The starting design is an antibody Fv set against a phage protein from Bacillus thuringiensis. All structures and binding outcomes here come from computational prediction, not from measurement.

Target sequence: MQNTKEFTKFELTAEAGTQSYKGILKFQDLKSAMEYAYNRAWNLYGEAASNGQFPTIFDYYEKGMTYEEAIDAFTKSMRENVKYTAVPCE

Starting design: VH: QVQLQESGPGLVKPSQTLSLSCTVSGGSVSDIRYFWSWIRQYPGKGLEWIGYIHNEILKFYNPSLKSRITISQHTSENQFSLKLNSVTVADTAVYYCARLHPKPGGAAAFDIWGQGTMVTVSS VL: QSVLTQPPSASGSPGQSVTISCTGTSSEIRNIDSLSWYQHHPGKAPKLIISEVTKRPSGVPDRFSGSKSGNTASLTVSGLQAEDEAEYYCSSLDSNYRPVFGGGTKLTVL

Predicted complex (target, then binder):
């Protein structure tokens, strides 16, 4: 009686600057798929920032921000500059 | 008190992938204050920075190694890792993991180091 | 050639002072004011002894001191002791926030 739950395929996309990702993975639900896509968008933002497309966290430190201010600014910039989707598929 | 410990094979054959892990204890690899770094030292030579990772997303690599490096963060194991592809004898070194501690104003220093692990690349 | 230049060796007798230099260029080093020094005994982990040119972490003896002039940072070890025999590395961030190390200085206690 202990069958594993079925996972659904999702087509995932993520973009930040010139960086992009597309893939098909299985997740238990849409929430899990969207969390994964969001984390991929995070990774793409970091790569784009390291290539000079967005400020790095060091740029905020050099402007005199506190640790917390710099993290908040970095996070805000990421959220404003990423796109991601997760859509059920066959 | 935070400690770092490297682990992985001491012997790797040429053309294979070198894989190392660093275990963080007494702290969290997810602590967003810190950058988790790999540094190596060739026999009889100085220190060479390999790369670092911050918050799973900000990754900087040494340009001379960039095409062969992957650094990853493994939150559930409280670890971060190094993969170096297509190794040669020139990759024989002691490998250290280290914590880079940046501060407001832009200063940064490696305040905690692992003990190091020797990796030999040989047939 | 290293972006940070150190002499390959230095020496002194017990009780004396020794100064090790680390020179960068303004075009290659983002901020000399963020420079750090590490002590490395072979077979052990490197140890941070100076950060931000002059700051000693807790537990580092005050006979280790740092200074700068222009693009040159200096580590001074006063009251030289046998256990100070080690390799010393400076490090800073380059213009792209990448850590760079000097070539290292082997300090010998005579």
């Amino acid at each position: 009686m202990q069958n594993t739950k079925e996972f659904t395929k999702f087509e995932l996309t993520a973009e930040a600057g010139t960086q992009s990702y597309k893939g098909i993975l299985k997740f238990q639900d849409l929430k899990s798929a969207m969390e994964y896509a969001y984390n991929r968008a995070w990774n793409l933002y970091g790569e784009a920032a390291s290539n000079g497309q967005f400020p790095t966290i060091f740029d905020y430190y050099e402007k005199g921000m506190t640790y917390e201010e710099a993290i908040d600014a970095f996070t805000k910039s990421m959220r404003e500059n990423v796109k991601y989707t997760a859509v059920p598929c066959e | 008190q935070v400690q770092l410990q490297e682990s992985g094979p001491g012997l790797v054959k040429p053309s294979q992938t070198l894989s190392l892990s660093c275990t963080v204890s007494g702290g969290s690899v997810s602590d967003i204050r810190y950058f988790w770094s790999w540094i190596r030292q060739y026999p009889g030579k100085g220190l060479e920075w390999i790369g670092y990772i911050h918050n799973e997303i900000l990754k900087f690599y040494n340009p001379s190694l960039k095409s062969r490096i992957t650094i990853s963060q493994h939150t559930s194991e409280n670890q971060f890792s190094l993969k170096l592809n297509s190794v040669t004898v020139a990759d024989t070194a002691v490998y250290y993991c280290a914590r880079l501690h940046p501060k407001p104003g832009g200063a940064a220093a490696f305040d905690i180091w692992g003990q190091g692990t020797m990796v030999t690349v040989s047939s | 050639q290293s972006v940070l230049t150190q002499p390959p060796s230095a020496s002194g007798s017990p009780g004396q002072s020794v100064t090790i230099s680390c020179t960068g260029t303004s075009s290659e080093i983002r901020n000399i004011d963020s420079l750090s020094w590490y002590q490395h005994h072979p077979g052990k982990a490197p140890k941070l002894i100076i950060s931000e040119v002059t700051k000693r972490p807790s537990g580092v003896p005050d006979r280790f001191s740092g200074s700068k002039s222009g693009n040159t940072a200096s580590l001074t070890v006063s009251g030289l002791q046998a256990e100070d025999e080690a390799e010393y590395y400076c490090s800073s961030l380059d213009s792209n926030y990448r850590p760079v190390f000097g070539g290292g200085t082997k300090l010998t206690v005579l």

Numbering runs sequentially along each chain and follows no antibody scheme. The heavy-chain loops cover a largely hydrophobic, helical surface. In CDR-H1, Ile32 meets target Ile71, Arg33 lies against target Tyr67, and Phe35 covers target Ile57 and Phe58. In CDR-H2, Ile57 rests on target Trp42 and Phe74, and Phe60 on target Ser50. In CDR-H3, Pro102 contacts target Phe58 and Tyr61, and Gly105 shares a backbone hydrogen bond with that tyrosine.

Light-chain Leu93 and Tyr97 also touch target Phe58. At the acidic patch beside it, light-chain Tyr97 hydrogen-bonds to target Asp59 and Glu62, and light-chain Arg30 forms a salt bridge with the latter.

## Mutant 1

Heavy-chain p.Tyr52Trp + light-chain p.Arg30Glu enlarges a ring that grazes target Phe58 and reverses the charge paired with target Glu62. The pair is predicted to diminish binding sharply, so the starting design remains the current lead. No reliable pose emerges. Repulsion from the acidic patch is plausible, though the tryptophan could also contribute.

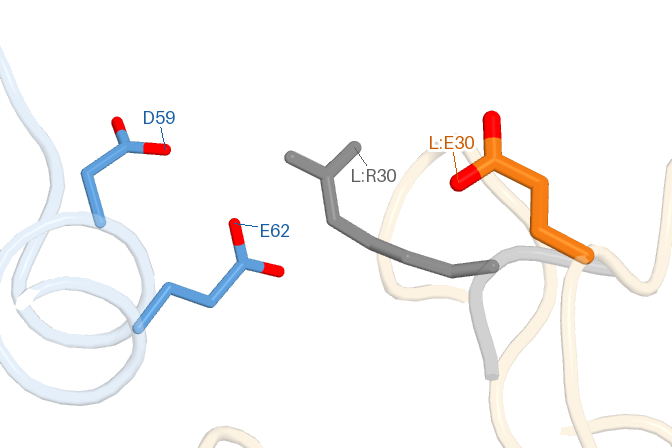
Light-chain p.Arg30Glu, with the old side chain gray, the new one orange, and target Asp59 and Glu62 blue. The close-ups each come from a single predicted structure, whose polar contacts are dashed; the discussion ignores those that don't recur across predictions.

## Mutant 2

In heavy-chain p.Asn55Gln + light-chain p.Leu93Ala, the original asparagine brushes target Trp42 and the leucine contacts target Phe58. The replacements are predicted to be tolerated, with no real gain, and are not kept. Neither new residue holds a steady contact, but heavy-chain Tyr52 and His54 settle against target Phe58 and Ile71 respectively, which may compensate.

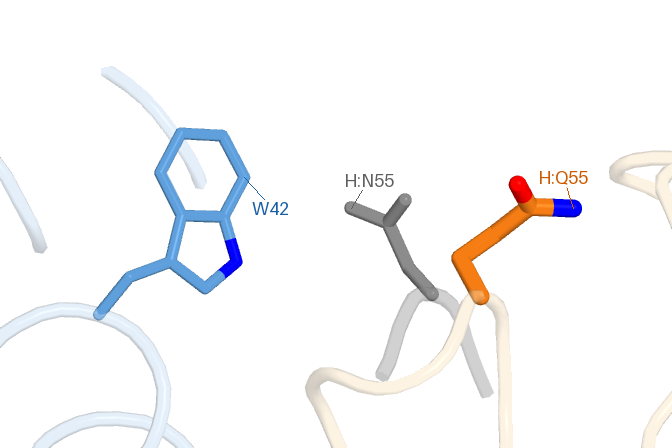
Heavy-chain p.Asn55Gln beside target Trp42.

## Mutant 3

Next is heavy-chain p.Asn55Trp + heavy-chain p.Pro104Trp + light-chain p.Arg30His. The asparagine skims target Trp42, the proline skims target Tyr61 and Met65 through Tyr67, and the arginine pairs with target Glu62. This is predicted to be severely damaging. With no dependable pose, crowding by the tryptophans, compounded by an unreplaced salt bridge, is only a guess.

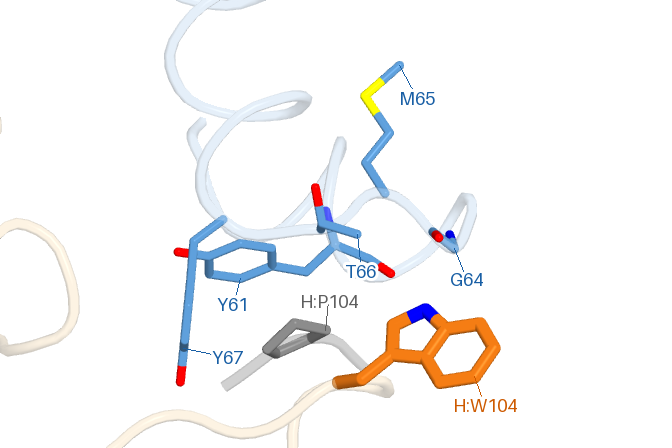
Heavy-chain p.Pro104Trp near target Tyr61, Met65, Thr66 and Tyr67.

## Mutant 4

Heavy-chain p.Ile32Thr + p.Arg33Ala + p.Gly105Asn alters the residues touching target Ile71, Tyr67 and the Tyr61 backbone, respectively. Predicted binding falls steeply, and the complex cannot be placed with confidence. The smaller CDR-H1 side chains probably cover less hydrophobic surface, and CDR-H3 may need glycine's backbone freedom.

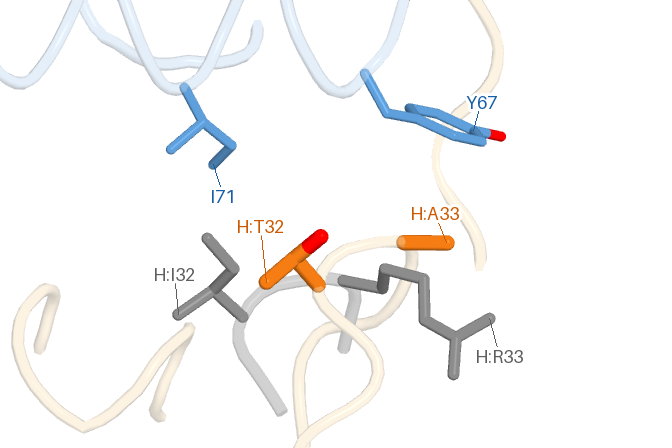
Heavy-chain p.Ile32Thr + p.Arg33Ala with target Tyr67 and Ile71.

## Mutant 5

Heavy-chain p.Phe35Trp + light-chain p.Arg30Asn + light-chain p.Leu93Ile changes the ring on target Ile57 and Phe58, the partner of target Glu62, and the leucine on target Phe58. The set is predicted to be highly damaging and gives no trustworthy pose. Tryptophan may be too large for this central spot, but its effect is not isolated.

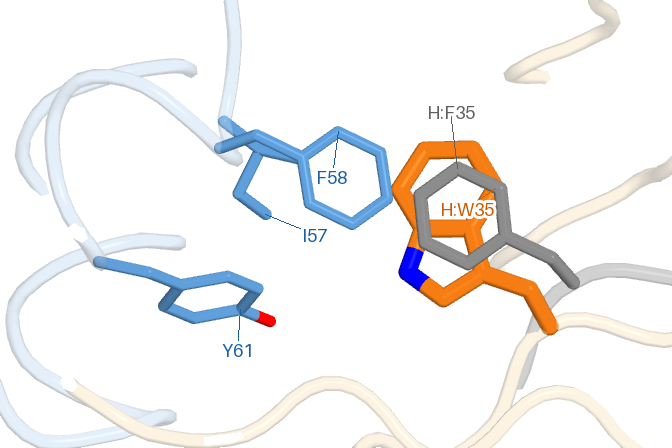
Heavy-chain p.Phe35Trp with target Ile57, Phe58 and Tyr61.

## Mutant 6

Heavy-chain p.Phe35Leu + p.Leu58Asn replaces the same ring, along with a leucine lightly touching target Gly46 and Ser50. It is predicted to diminish binding and is dropped. Leu35 keeps target Phe58 but loses target Ile57, while Asn58 reaches target Phe74. Since contacts are also gained elsewhere, the missing aromatic coverage seems the likelier cost.

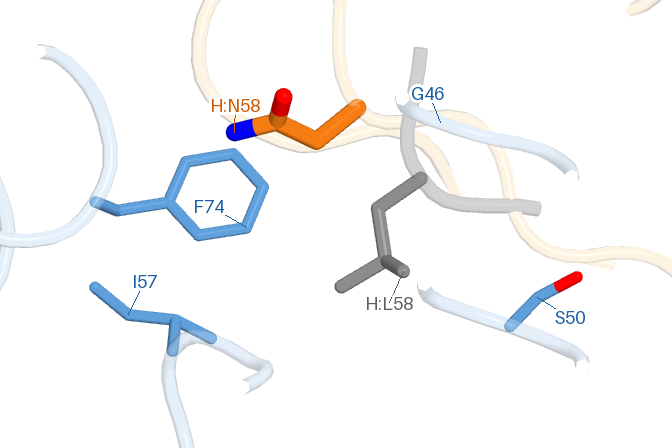
Heavy-chain p.Leu58Asn among target Gly46, Ser50, Ile57 and Phe74.

## Mutant 7

With heavy-chain p.Arg33Met + p.Ile57Leu + p.Gly106Tyr, the affected residues are the arginine on target Tyr67, the isoleucine on target Trp42 and Phe74, and a glycine grazing target Tyr61 and Glu62. A large loss of binding is predicted. No clear pose explains it, although tyrosine may not fit where glycine sat.

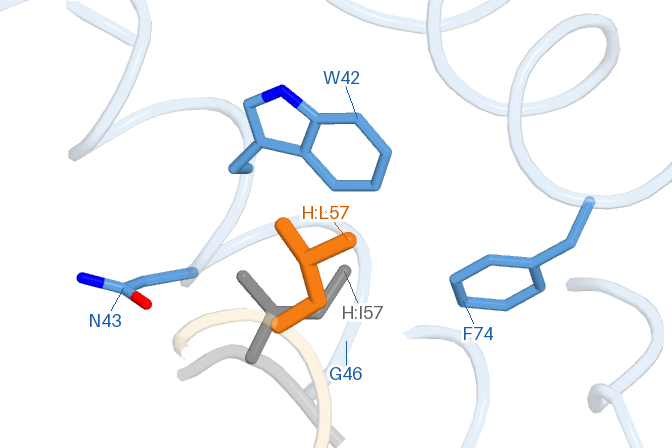
Heavy-chain p.Ile57Leu laid onto the earlier design's pose, near target Trp42 and Phe74.

## Mutant 8

Heavy-chain p.Tyr52Lys + p.His54Ile swaps residues with only marginal contacts, the tyrosine to target Phe58 and the histidine to target Ile57 and Ile71. The combination is predicted to be very damaging, and its placement is uncertain. The rings may support the loop's shape, or lysine may bring an unpaired charge to a hydrophobic surface.

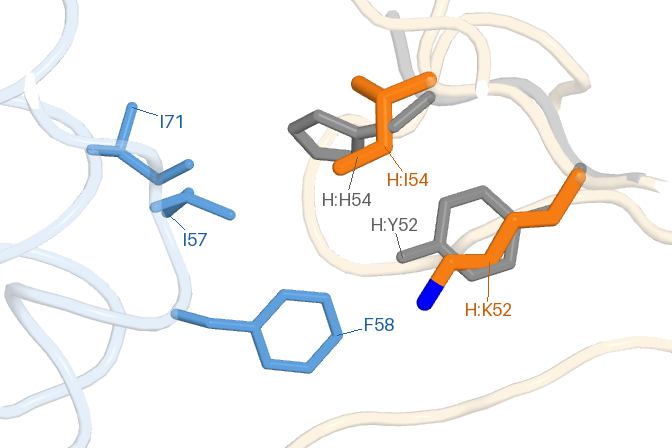
Heavy-chain p.Tyr52Lys + p.His54Ile overlaid on the earlier design's pose, with target Ile57, Phe58 and Ile71.

## Mutant 9

Heavy-chain p.Glu56His + p.Leu58Gln replaces a glutamate with no stable contact and the leucine skimming target Gly46 and Ser50. This is predicted to boost binding, and it becomes the current lead.

Gln58 lies against target Thr56 and Phe74 and hydrogen-bonds to the backbone of target Ile57, while His56 just reaches target Asn43. Heavy-chain Tyr52 and Phe60 close onto target Phe58, with Phe60 also meeting target Thr56. The amide may seat the loop better, and shedding a negative charge may help against an acidic target.

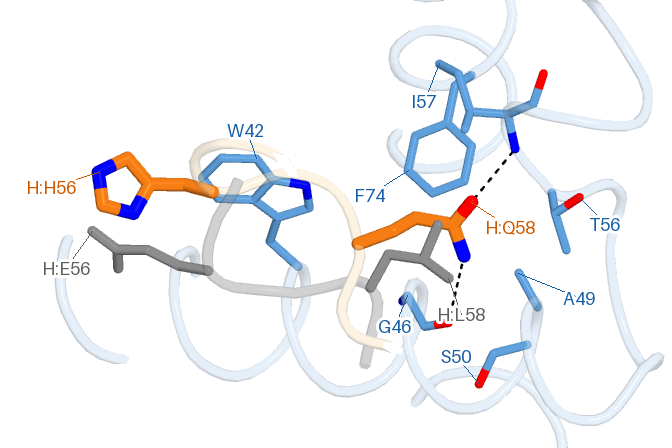
Heavy-chain p.Glu56His + p.Leu58Gln with target Trp42, Thr56, Ile57 and Phe74.

## Mutant 10

Heavy-chain p.Gln58Pro + light-chain p.Leu35Val + light-chain p.Val53Ala exchanges the glutamine bonded to target Ile57 and two residues without steady target contacts. The set is predicted to be advantageous, and all three replacements carry forward.

Pro58 nestles against target Trp42, Gly46 and Phe74, while the light-chain replacements still make no steady contact. Heavy-chain His56 now meets target Ile71, heavy-chain Ile57 trades target Trp42 for target Ile57, and light-chain Asn96 reaches target Ser50. Heavy-chain Tyr52 and Phe60 lose some of their recent packing. Proline's compact, rigid ring probably suits the space left by a helical glycine, though indirect light-chain effects remain possible.

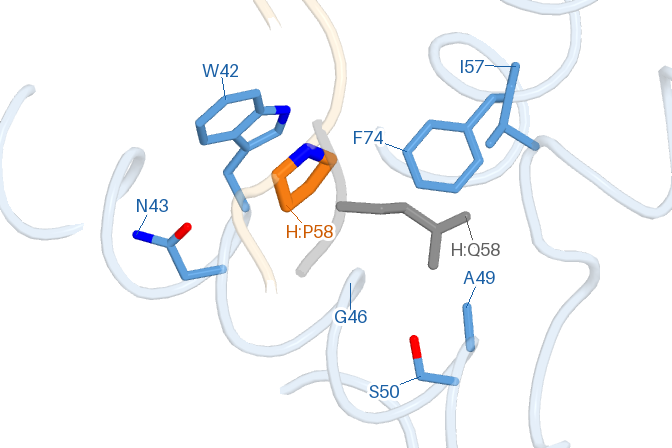
Heavy-chain p.Gln58Pro with target Trp42, Gly46 and Phe74.

## Mutant 11

Heavy-chain p.Phe35Trp + light-chain p.Tyr97Gln enlarges the ring on target Ile57 and Phe58 and removes a tyrosine that covers target Thr56, Phe58 and Asp59 and hydrogen-bonds to the acidic patch. Binding is predicted to diminish greatly, with no credible pose. Both Trp35 mutants fare badly, which suggests crowding, but glutamine is also unlikely to match tyrosine's reach and flat surface.

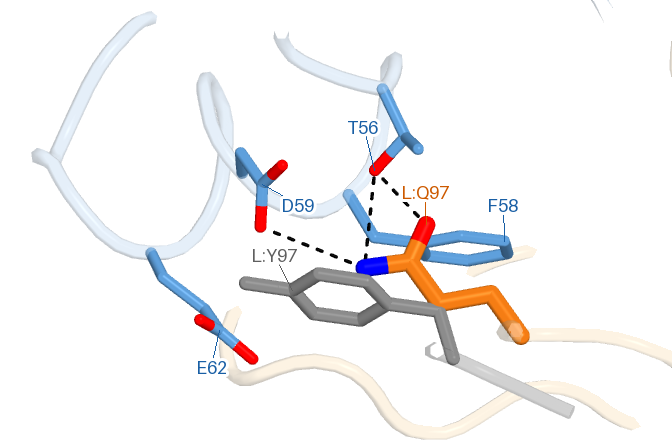
Light-chain p.Tyr97Gln with target Thr56, Phe58, Asp59 and Glu62.

## Mutant 12

Heavy-chain p.Ile57Val + p.Pro58His shortens the residue on target Ile57 and Phe74 and replaces the proline on target Trp42, Gly46 and Phe74. The result is predicted to be strongly damaging, leaving the pose unresolved. Valine may underfill the site, and histidine may fit poorly so close to the helix.

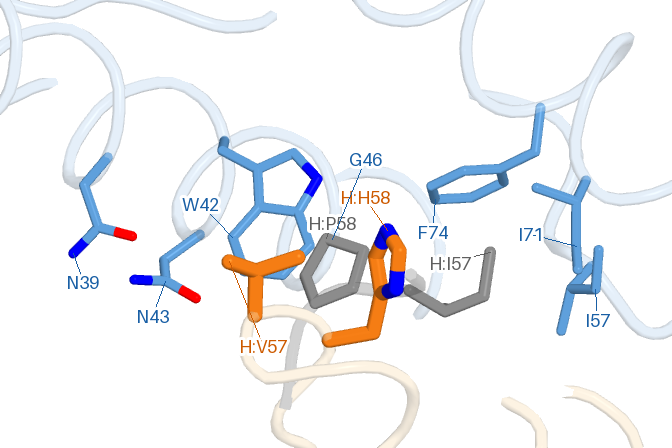
Heavy-chain p.Ile57Val + p.Pro58His laid onto the earlier design's pose, with target Trp42, Gly46, Ile57 and Phe74.

## Mutant 13

Light-chain p.Arg30His + p.Ser34Tyr replaces the arginine, now salt-bridged to target Asp59 and Glu62, and a serine with no lasting contact. Together they are predicted to boost binding, making this the current lead.

His30 has no steady contact, but Tyr34 lies against target Glu62 and hydrogen-bonds to it. Heavy-chain Pro104 also settles onto target Tyr67. Tyrosine plausibly takes over at the acidic patch, where a ring and hydroxyl may be worth more than exposed salt bridges.

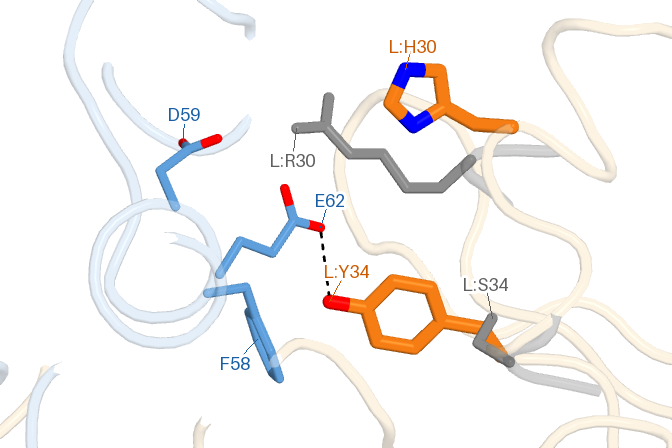
Light-chain p.Arg30His + p.Ser34Tyr with target Phe58, Asp59 and Glu62.

## Mutant 14

Heavy-chain p.Phe60Arg + p.Gly105Met changes the ring on target Ser50 and the glycine bonded to the target Tyr61 backbone. The pair is predicted to be damaging and is not kept. Arg60 still contacts target Ser50, but Met105 loses the hydrogen bond and only grazes target Tyr61 and Glu62. Heavy-chain His54 also leaves target Ile71. A side chain at heavy-chain position 105 probably hinders the close backbone approach.

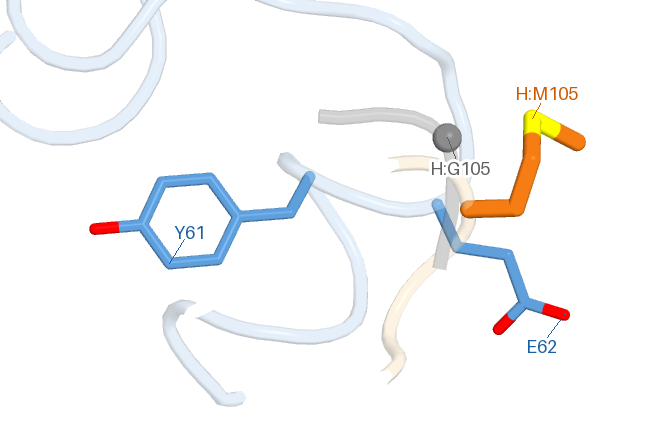
Heavy-chain p.Gly105Met beside target Tyr61 and Glu62.

## Mutant 15

Heavy-chain p.Arg33Phe + heavy-chain p.His54Glu + light-chain p.Tyr97Phe alters the residues on target Tyr67 and Ile71 and deletes the hydroxyl bonded to target Asp59 and Glu62. Predicted binding drops far below that of the current lead, and no convincing pose forms. The lost hydrogen bonds and a new charge beside target Ile71 are both reasonable suspects.

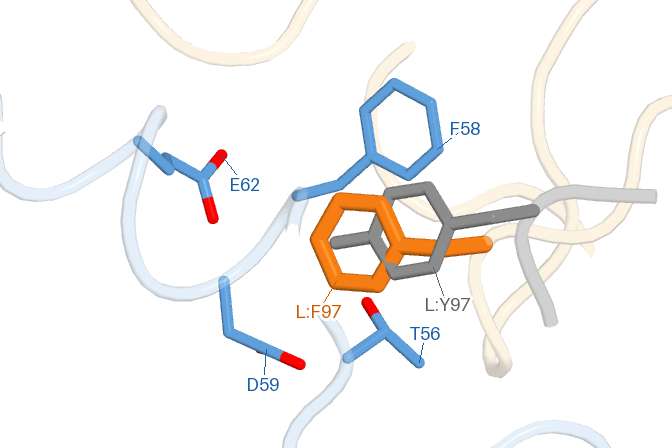
Light-chain p.Tyr97Phe with target Thr56, Phe58, Asp59 and Glu62.

## Mutant 16

Heavy-chain p.His56Glu + p.Pro58Leu restores the starting residues where histidine touches target Ile71 and proline touches target Trp42, Gly46 and Phe74. The reversion is predicted to diminish binding severely. Glu56 holds no steady contact, and Leu58 keeps only target Phe74. Heavy-chain His54 loses target Ile71, and heavy-chain Ile57 shifts from target Ile57 back to target Trp42. This suggests that His56 and Pro58, taken together, position the whole loop.

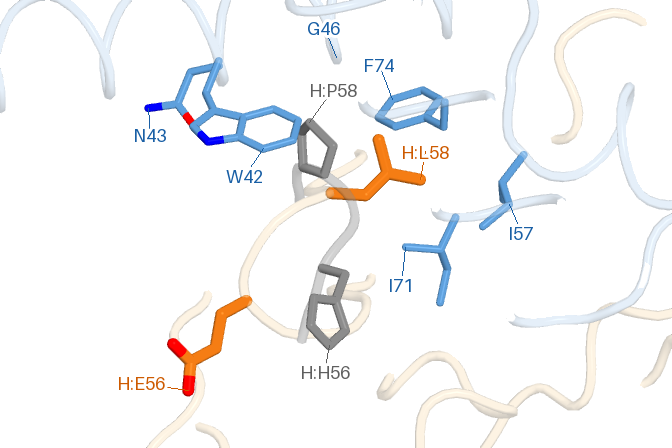
Heavy-chain p.His56Glu + p.Pro58Leu with target Trp42, Gly46, Ile71 and Phe74.

## The resulting design

Mutant 13 is the best overall and is predicted to bind far better than the start. It carries heavy-chain p.Glu56His + p.Leu58Pro and light-chain p.Arg30His + p.Ser34Tyr + p.Leu35Val + p.Val53Ala.

Final sequence: VH: QVQLQESGPGLVKPSQTLSLSCTVSGGSVSDIRYFWSWIRQYPGKGLEWIGYIHNHIPKFYNPSLKSRITISQHTSENQFSLKLNSVTVADTAVYYCARLHPKPGGAAAFDIWGQGTMVTVSS VL: QSVLTQPPSASGSPGQSVTISCTGTSSEIHNIDYVSWYQHHPGKAPKLIISEATKRPSGVPDRFSGSKSGNTASLTVSGLQAEDEAEYYCSSLDSNYRPVFGGGTKLTVL

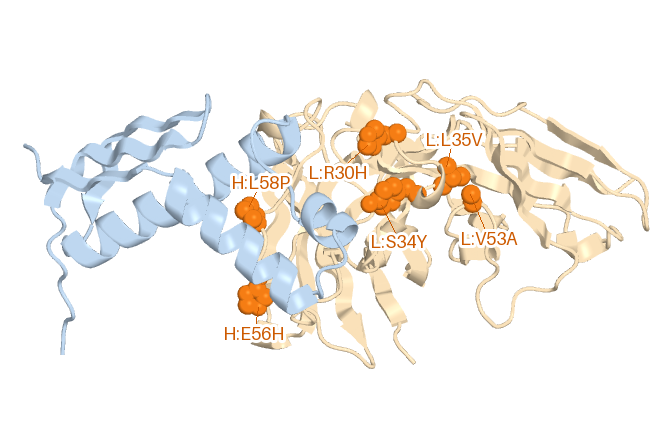
The whole final complex, with the target pale blue, the binder pale orange, and side chains that differ from the start as orange spheres.

The predictions favor close shape matching over the target's hydrophobic surface. On the heavy-chain side, that means Phe35 on target Ile57 and Phe58, Pro102 on target Phe58 and Tyr61, and Ile32 and Arg33 on target Tyr67. In CDR-H2, they favor histidines at 54 and 56 against target Ile71, followed by isoleucine and a compact proline around target Phe74. Heavy-chain position 105 appears best left as glycine for its backbone bond to target Tyr61.

At target Asp59 and Glu62, the favored partners are aromatic hydrogen-bond donors, light-chain Tyr34 and Tyr97. With both present, a salt bridge there appears unnecessary.

The predictions disfavor resizing heavy-chain Phe35, adding bulk at heavy-chain positions 104 to 106, removing the light-chain Tyr97 hydroxyl, and placing glutamate at light-chain 30 or heavy-chain 54 or 56. Every mutant combines replacements, so each single-position preference remains an inference.